The target is a transcription elongation factor from Thermoprotei, a group of archaea, and the sequence used may cover only one domain of it. The site has three parts: a short strand, the loop that follows it, and one face of a helical stretch farther along the chain. The binder is a nanobody of 116 residues. Nothing here is measured in the laboratory: the structures and the effects on binding are all computational predictions.

Target sequence: MGRRKKRKKVVPKVVKRLPKIFLCPNCGRQSLSIAMTPIEGSDYSEAVARCGECGLCIKVVVPKLYQPVDAYGKVIDIFESFEGDIEEAISRNECIGGGANTNEPGESGEVPP

Starting nanobody: QVQLQESGGGLVQPGGSLRLSCAASGDISNYYFLGWYRQSPGKQRELVATIFSSGGTHHVYSVKGRFTISRENAKNAWYLQMNSLKPEDTGVYYCHAVSLDLTQSWGQGTQVTVSS

Modelled complex:
Amino acid sequence: MGRRKKRKKVVPKVVKRLPKIFLCPNCGRQSLSIAMTPIEGSDYSEAVARCGECGLCIKVVVPKLYQPVDAYGKVIDIFESFEGDIEEAISRNECIGGGANTNEPGESGEVPP
Amino acid sequence: QVQLQESGGGLVQPGGSLRLSCAASGDISNYYFLGWYRQSPGKQRELVATIFSSGGTHHVYSVKGRFTISRENAKNAWYLQMNSLKPEDTGVYYCHAVSLDLTQSWGQGTQVTVSS
């Protein structure tokens, strides 16, 4: 007997207004959407944040259980630490970040604070 | 939710300087973003600069090198130093804050006019 059938009416949750659209850190409009895609064979997801107004695009790898609101903090971290030309990246339709945080201690030997 | 009040606006000649201040009614150390927006005549409100909880800053291209945002957590305040002012900087400037729960707060605005 694998999973027993547990037919319950939909358990009412308080409907929460989770932010679907976030404040864009580049243009300041409420226009940044974050799409979460599980990465096959891992405990991680890729979050892709896109601004519909200015064209900002940021990618970051986050734990699989993260919701978009949790990923937003990491998106902001990438934005504020980006040393390149954001307007140039936007004009080329390029996303900033792109995968795991390259400054994590594993490969570089960086000491955590 | 904190209440925000701008000060430091006024009339200034091109090339001049102004320092805007935003005073918050409560502790700002719990805020994601503290910033400044402006609304020029005939335009929609636009971002000018943001200071993040980390201390990092972002200035939009049109003000980069001329404007500097800063903060004083002990005074529950942040500032916009505006140098080399141009007529296109004319508008109503609003301070803005985003709490950790993403709630936004706005000031009532202060007029900045740059004209000869």
């Amino acid at each position: 007997m694998g999973r027993r059938k547990k037919r319950k009416k939909v358990v009412p949750k308080v409907v929460k207004r989770l932010p679907k659209i976030f404040l864009c850190p580049n243009c300041g409009r409420q226009s940044l959407s974050i799409a979460m895609t599980p990465i096959e064979g891992s405990d991680y997801s890729e979050a892709v944040a896109r601004c519909g107004e200015c064209g900002l695009c940021i990618k970051v790898v986050v734990p699989k259980l993260y919701q978009p609101v949790d990923a937003y903090g990491k998106v902001i971290d990438i934005f504020e630490s980006f040393e390149g030309d954001i307007e140039e990246a936007i004009s080329r339709n390029e996303c900033i970040g792109g995968g795991a945080n390259t400054n994590e201690p594993g490969e570089s030997g960086e000491v955590p604070p | 939710q904190v209440q925000l009040q701008e000060s430091g606006g006024g009339l200034v000649q091109p090339g001049g300087s102004l320092r805007l201040s935003c005073a918050a009614s409560g502790d700002i150390s719990n805020y994601y973003f503290l910033g400044w927006y402006r609304q020029s005549p005939g335009k929609q409100r636009e971002l000018v600069a943001t200071i993040f909880s980390s201390g990092g800053t972002h200035h939009v291209y049109s003000v980069k090198g001329r404007f500097t945002i800063s903060r004083e957590n002990a005074k529950n305040a942040w500032y916009l130093q505006m140098n080399s002012l141009k007529p296109e900087d004319t508008g109503v400037y609003y301070c803005h804050a985003v709490s950790l729960d993403l709630t936004q707060s706005w000031g009532q605005g202060t007029q900045v006019t740059v004209s000869s």

Numbering runs sequentially along each chain and follows no antibody scheme. On the target, the strand carries Phe22 and Leu23, the loop runs from Pro25 to Gln30, and the helical face presents Val69, Tyr72, Gly73, Ile76, Asp77, Phe79 and Glu80.

In the starting model, the nanobody's CDR1 places Phe33 against the target's Leu23, Tyr72 and Ile76. CDR2 reaches the region around Glu80, while CDR3 meets the strand, Val69, Tyr72 and Gln30. The framework residues Tyr37, Gln44 and Leu47 lie along the target's loop. Each variant is built on and compared with the best design so far, called the reference.

The first variant changes serine 53 to arginine in CDR2, and predicted binding is stronger. Neither side chain holds a steady contact with the target in this comparison, so direct contacts do not explain the gain. A positive charge near the target's acidic Asp77 and Glu80 could be favorable, but that is an inference. Arg53 is carried forward.

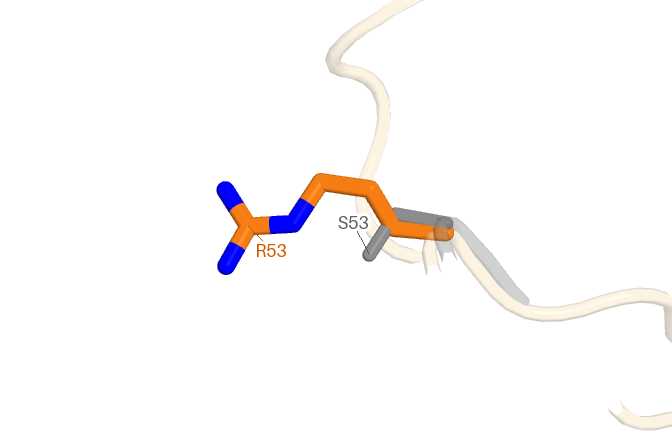
Serine 53 to arginine, with the old side chain in gray and the new in orange; target residues are blue in the close-ups, though none is near enough to appear here. The close-ups each come from a single predicted structure, whose polar contacts are dashed; the text goes by what most predictions agree on, which may be fewer bonds.

Changing phenylalanine 52 to tryptophan, also in CDR2, is expected to hurt a great deal. The binder's Phe52 rests against the target's Ile76, Phe79 and Glu80, whereas the tryptophan variant cannot be placed reliably on the target. The larger double ring may not fit this patch. The reference keeps Phe52.

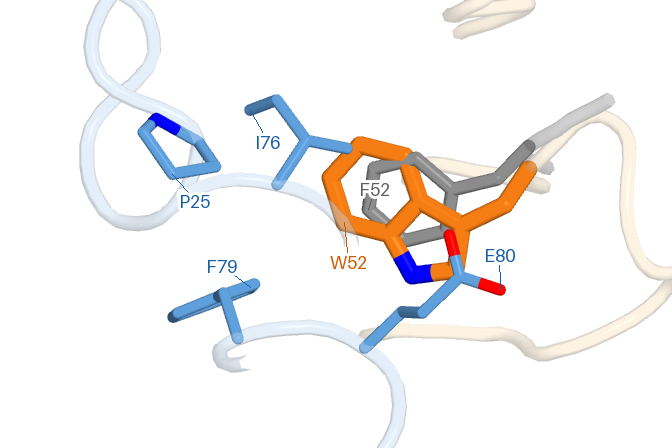
Phenylalanine 52 to tryptophan, with the target's Pro25, Ile76, Phe79 and Glu80.

Tyrosine 32 to leucine in CDR1, together with serine 54 to glycine in CDR2, is expected to help. Tyr32 only grazes the target's Gly73, while Leu32 settles against the ring of Tyr72, a suitable partner for a nonpolar side chain. The hydrogen bond from Ser54 to the target's Glu80 gives way to one from the Gly54 backbone, and the backbones of the binder's Gly55 and Gly56 now bond to Glu80 too. A run of glycines can bend so that its amide groups point toward a carboxylate, which may be what happens here. Neither substitution can be credited alone, and both enter the reference.

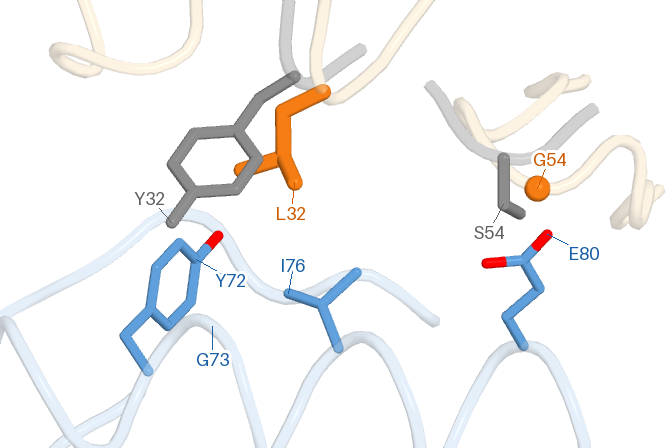
Tyrosine 32 to leucine and serine 54 to glycine, with the target's Tyr72, Gly73, Ile76 and Glu80.

With aspartate 101 changed to tyrosine in CDR3, predicted binding is about the same. Neither residue engages the target steadily, which fits the indifference to so different a side chain. Asp101 stays.

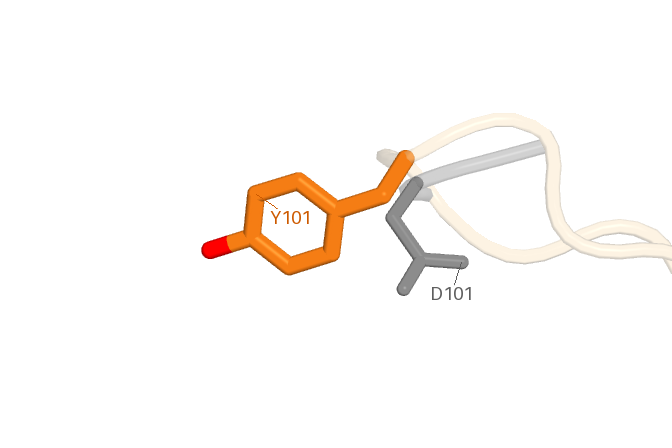
Aspartate 101 to tyrosine, with no target residue close enough to be drawn.

Glutamine 104 to threonine, farther along CDR3, makes predicted binding much weaker. The binder's Gln104 forms a hydrogen bond with the target's Gln30, and Thr104 has no lasting contact. Threonine can also form hydrogen bonds, but it is probably too short to reach this partner. Gln104 is retained.

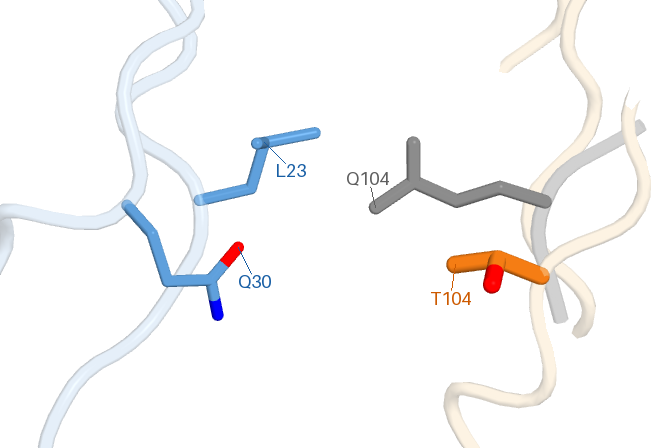
Glutamine 104 to threonine, with the target's Leu23 and Gln30.

The next variant pairs glycine 55 to proline with glycine 56 to alanine, and is expected to hurt badly. Pro55 merely brushes the target's Glu80 and Ala56 leans against it, but their backbone hydrogen bonds to it are gone, as is that of Gly54. Proline has no amide hydrogen to donate, and both new residues restrict the backbone more than glycine does. Their separate shares of the loss are unknown, and neither is kept.

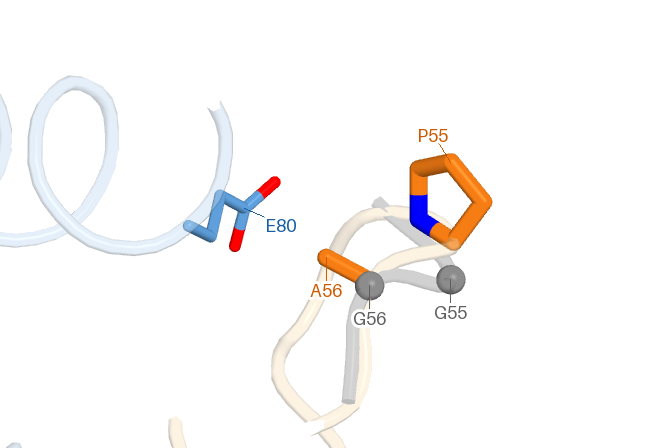
Glycine 55 to proline and glycine 56 to alanine, with the target's Glu80.

Leucine 102 to phenylalanine in CDR3 leaves predicted binding essentially unchanged. Like leucine, the ring touches the target's Phe22, Val69 and Tyr72, and it also reaches Pro19. Elsewhere, the binder's Gly54 loses its backbone bond to Glu80, so a local gain may be offset by a distant loss. The reference is unchanged.

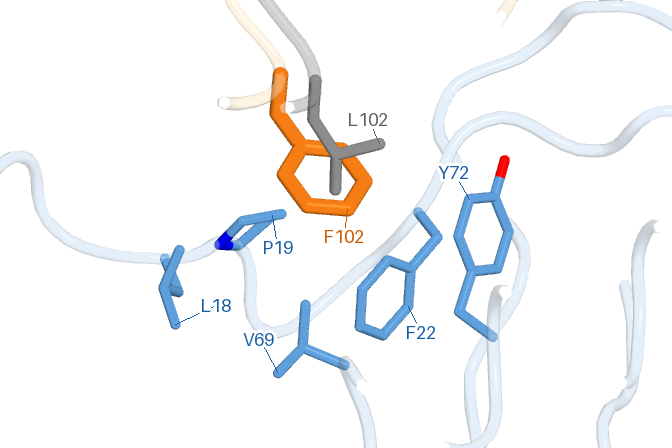
Leucine 102 to phenylalanine, with the target's Leu18, Pro19, Phe22, Val69 and Tyr72.

For phenylalanine 52 to tyrosine, predicted binding is far weaker. In the current reference, Phe52 sits among the target's Pro25, Ile76, Phe79 and Glu80. Tyrosine keeps the contacts with Ile76, Phe79 and Glu80 and forms a hydrogen bond to the Pro25 backbone, so the contacts alone do not account for the drop. Perhaps the hydroxyl crowds a snug, mostly nonpolar space, or costs more to strip of water than its bond repays. Phe52 remains.

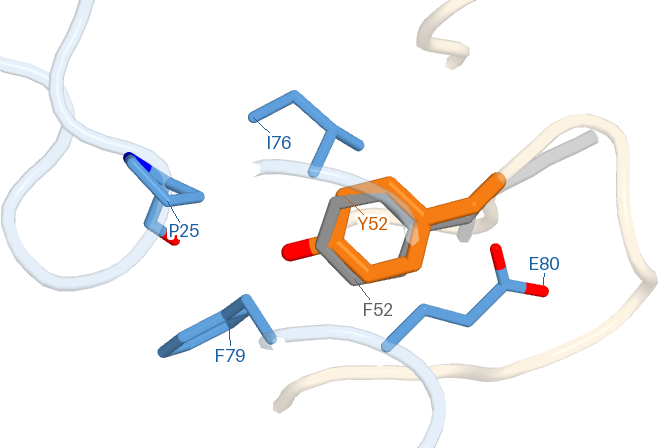
Phenylalanine 52 to tyrosine, with the target's Pro25, Ile76, Phe79 and Glu80.

Leucine 102 to alanine is expected to help. Ala102 gives up the target's Val69 but still touches Phe22 and Tyr72. Meanwhile, the binder's Leu32 gains contact with the target's Gly73, and its Gln104 with Leu23. The smaller side chain plausibly lets the surrounding residues settle closer, which shows why a substitution has to be judged across the whole interface. Ala102 joins the reference.

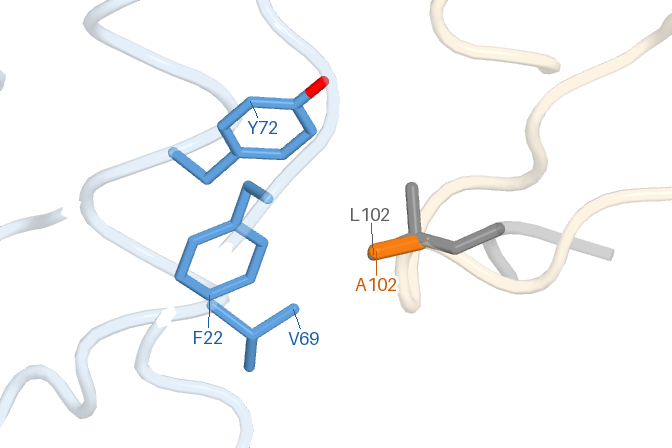
Leucine 102 to alanine, with the target's Phe22, Val69 and Tyr72.

When glycine 56 is changed to leucine, predicted binding is much weaker. Gly56 offers its backbone to the target's Glu80, but with leucine there is no dependable model of the complex from which to read contacts. A bulky side chain may obstruct the turn or alter its shape. The substitution is dropped.

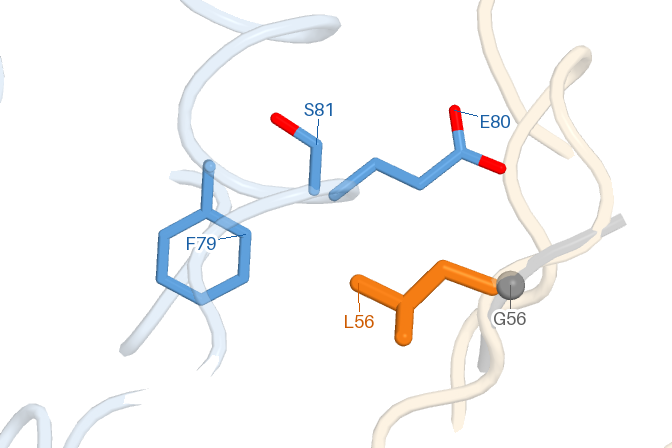
Glycine 56 to leucine, laid onto the reference pose, with the target's Phe79, Glu80 and Ser81.

Glycine 56 to serine, combined with leucine 100 to phenylalanine in CDR3, is expected to hurt. Ser56 preserves the backbone bond to the target's Glu80, rests against that residue and adds a hydrogen bond to its backbone. Position 100 only skims the target's Val69 with either side chain. The binder's His58, however, no longer lies snugly against the target's Asn26. A shift in CDR2 is one possible cause of the decline, though the two substitutions cannot be separated. Neither is carried forward.

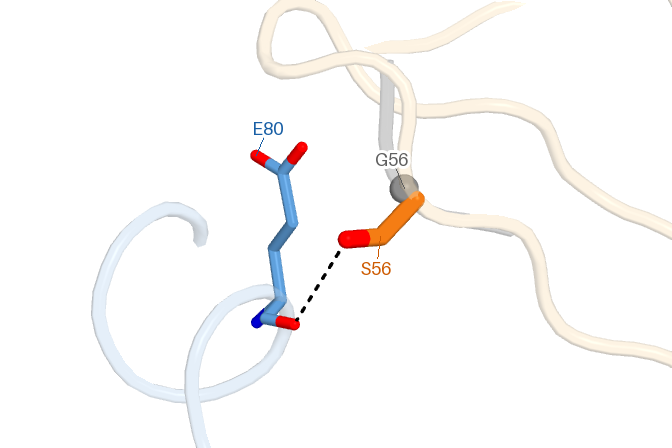
Glycine 56 to serine, with the target's Glu80.

Phenylalanine 52 to arginine weakens predicted binding sharply. The ring's contacts with the target's Pro25, Ile76, Phe79 and Glu80 give way to a complex too uncertain to interpret. Although acidic residues are nearby, a flexible, charged side chain is probably a poor replacement for a ring on this largely nonpolar surface. The reference stands.

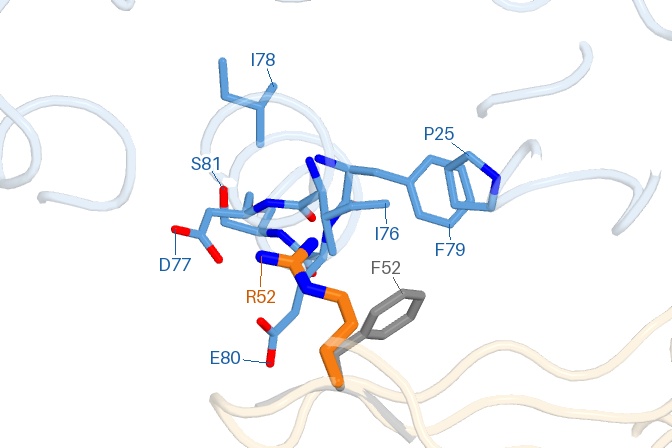
Phenylalanine 52 to arginine, laid onto the reference pose, with target residues including Pro25, Ile76, Asp77, Phe79 and Glu80.

Glycine 55 to threonine is expected to hurt considerably. The backbone bond to the target's Glu80 survives, so no lost contact explains the result. Threonine, like the proline tried here earlier, allows fewer backbone angles than glycine and may strain the turn. Gly55 stays.

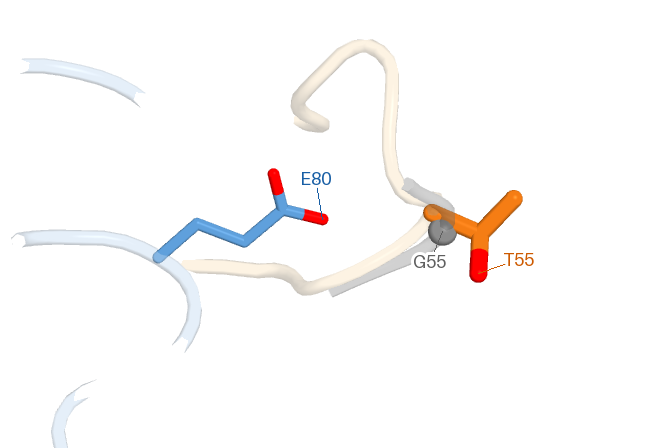
Glycine 55 to threonine, with the target's Glu80.

With glycine 54 to aspartate and aspartate 101 to glutamine made together, predicted binding is far weaker. In the reference, Gly54 bonds through its backbone to the target's Glu80, and Asp101 only just reaches Val69. The variant yields no trustworthy arrangement on the target. Repulsion between the new Asp54 and the target's Asp77 and Glu80 is a reasonable suspicion, but this pair does not isolate it. Both substitutions are set aside.

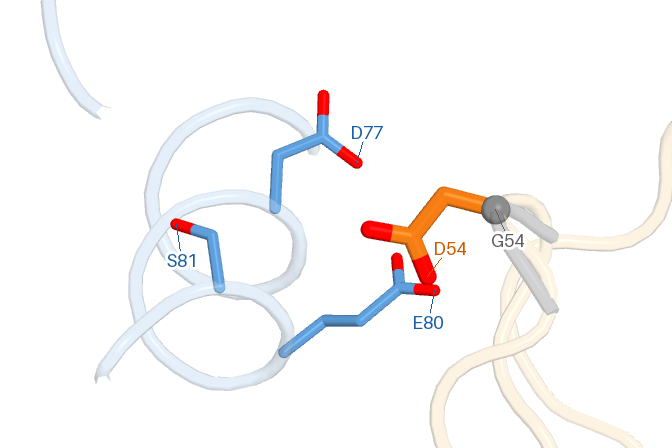
Glycine 54 to aspartate, laid onto the reference pose, with the target's Asp77, Glu80 and Ser81.

Histidine 58 to glutamine in CDR2 gives weaker predicted binding. His58 forms a hydrogen bond to the backbone of the target's Asn26 and lies against both Asn26 and Phe79. Glutamine keeps that bond and the Phe79 contact, and even bonds to the Pro25 backbone, but it loses the close fit against Asn26. The flat, rigid ring seems to supply something that extra hydrogen bonding does not replace. His58 is kept.

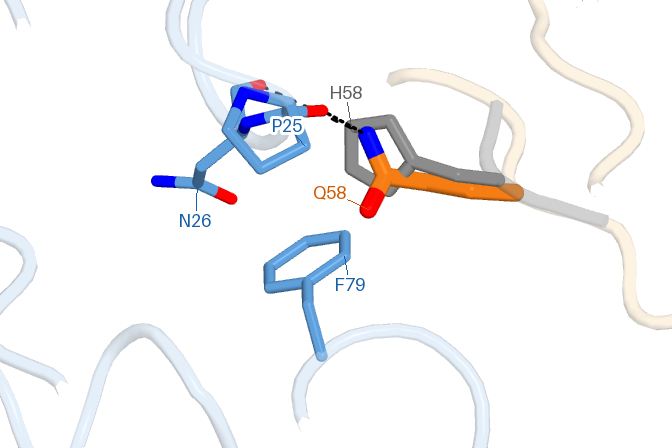
Histidine 58 to glutamine, with the target's Pro25, Asn26 and Phe79.

Alanine 102 to tryptophan is expected to hurt severely. Trp102 touches the target's Phe22 and Tyr72 and regains Val69. Yet the binder's Leu32 parts from Gly73, and Arg53 loses a salt bridge that it makes with the target's Asp77 in the current reference. Leucine and phenylalanine perform alike here and alanine does better, so the likely reading is that bulk brings no net benefit and the largest ring pushes other contacts apart. Ala102 remains.

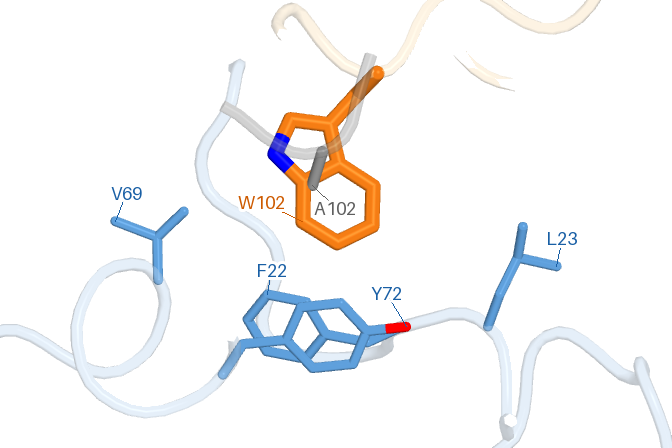
Alanine 102 to tryptophan, with the target's Phe22, Leu23, Val69 and Tyr72.

Predicted binding is much weaker for phenylalanine 52 to lysine combined with alanine 102 to methionine. The model finds no convincing placement, so it cannot show what replaces the contacts of Phe52 around the target's Ile76 and Phe79, or those of Ala102 with Phe22 and Tyr72. The result resembles that of arginine at position 52, but methionine may contribute as well. Neither is adopted.

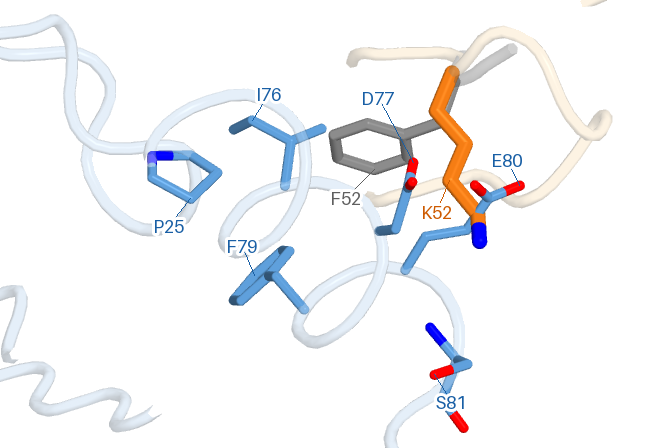
Phenylalanine 52 to lysine, laid onto the reference pose, with target residues including Pro25, Ile76, Asp77, Phe79 and Glu80.

Phenylalanine 33 to tyrosine in CDR1 makes little difference to predicted binding. The ring stays against the target's Tyr72 and Ile76, losing contact with Leu23 while gaining a hydrogen bond to Tyr72. These changes may roughly cancel. The reference keeps Phe33.

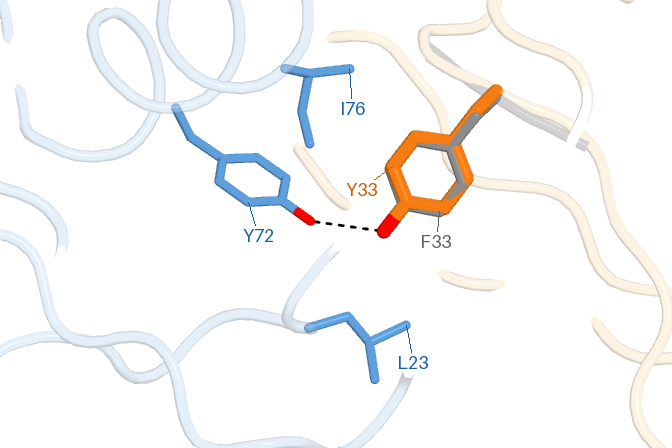
Phenylalanine 33 to tyrosine, with the target's Leu23, Tyr72 and Ile76.

The best design overall therefore carries tyrosine 32 to leucine, serine 53 to arginine, serine 54 to glycine and leucine 102 to alanine. Its predicted binding is much stronger than that of the starting nanobody, and its interface is modelled with confidence.

Final nanobody: QVQLQESGGGLVQPGGSLRLSCAASGDISNYLFLGWYRQSPGKQRELVATIFRGGGTHHVYSVKGRFTISRENAKNAWYLQMNSLKPEDTGVYYCHAVSLDATQSWGQGTQVTVSS

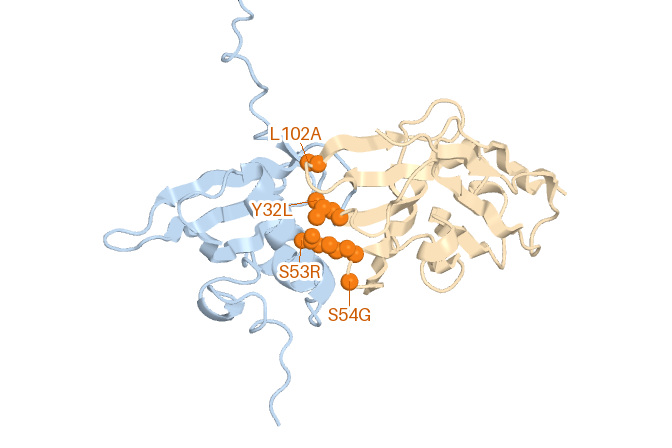
The whole final complex, with the target in pale blue, the binder in pale orange and the side chains that differ from the start as orange spheres.

For this target, the predictions favor well-fitted nonpolar side chains along the helical face. Binder position 52 prefers phenylalanine, set among the target's Pro25, Ile76, Phe79 and Glu80, over every larger or more polar replacement tried. Position 33 accepts phenylalanine or tyrosine against Tyr72 and Ile76. Leucine at 32 fits beside Tyr72 and Gly73, though it is only tested as part of a pair, and position 102 does best with a small alanine next to Phe22 and Tyr72.

At the acidic end of the site, the predictions favor glycines at binder positions 54 to 56, whose backbone bonds to the target's Glu80, and arginine at 53, which pairs with Asp77 in the final model. Along the target's loop, they favor histidine at 58 against Asn26 and a glutamine at 104 long enough to reach Gln30. The framework's Tyr37 and Leu47 also hold this loop, around Cys27 and Gly28, but are never varied. The changes to avoid, by these predictions, are side chains added to the glycine turn, extra bulk or charge at 52, tryptophan at 102, a shorter side chain at 104, and trading a close fit for an additional hydrogen bond.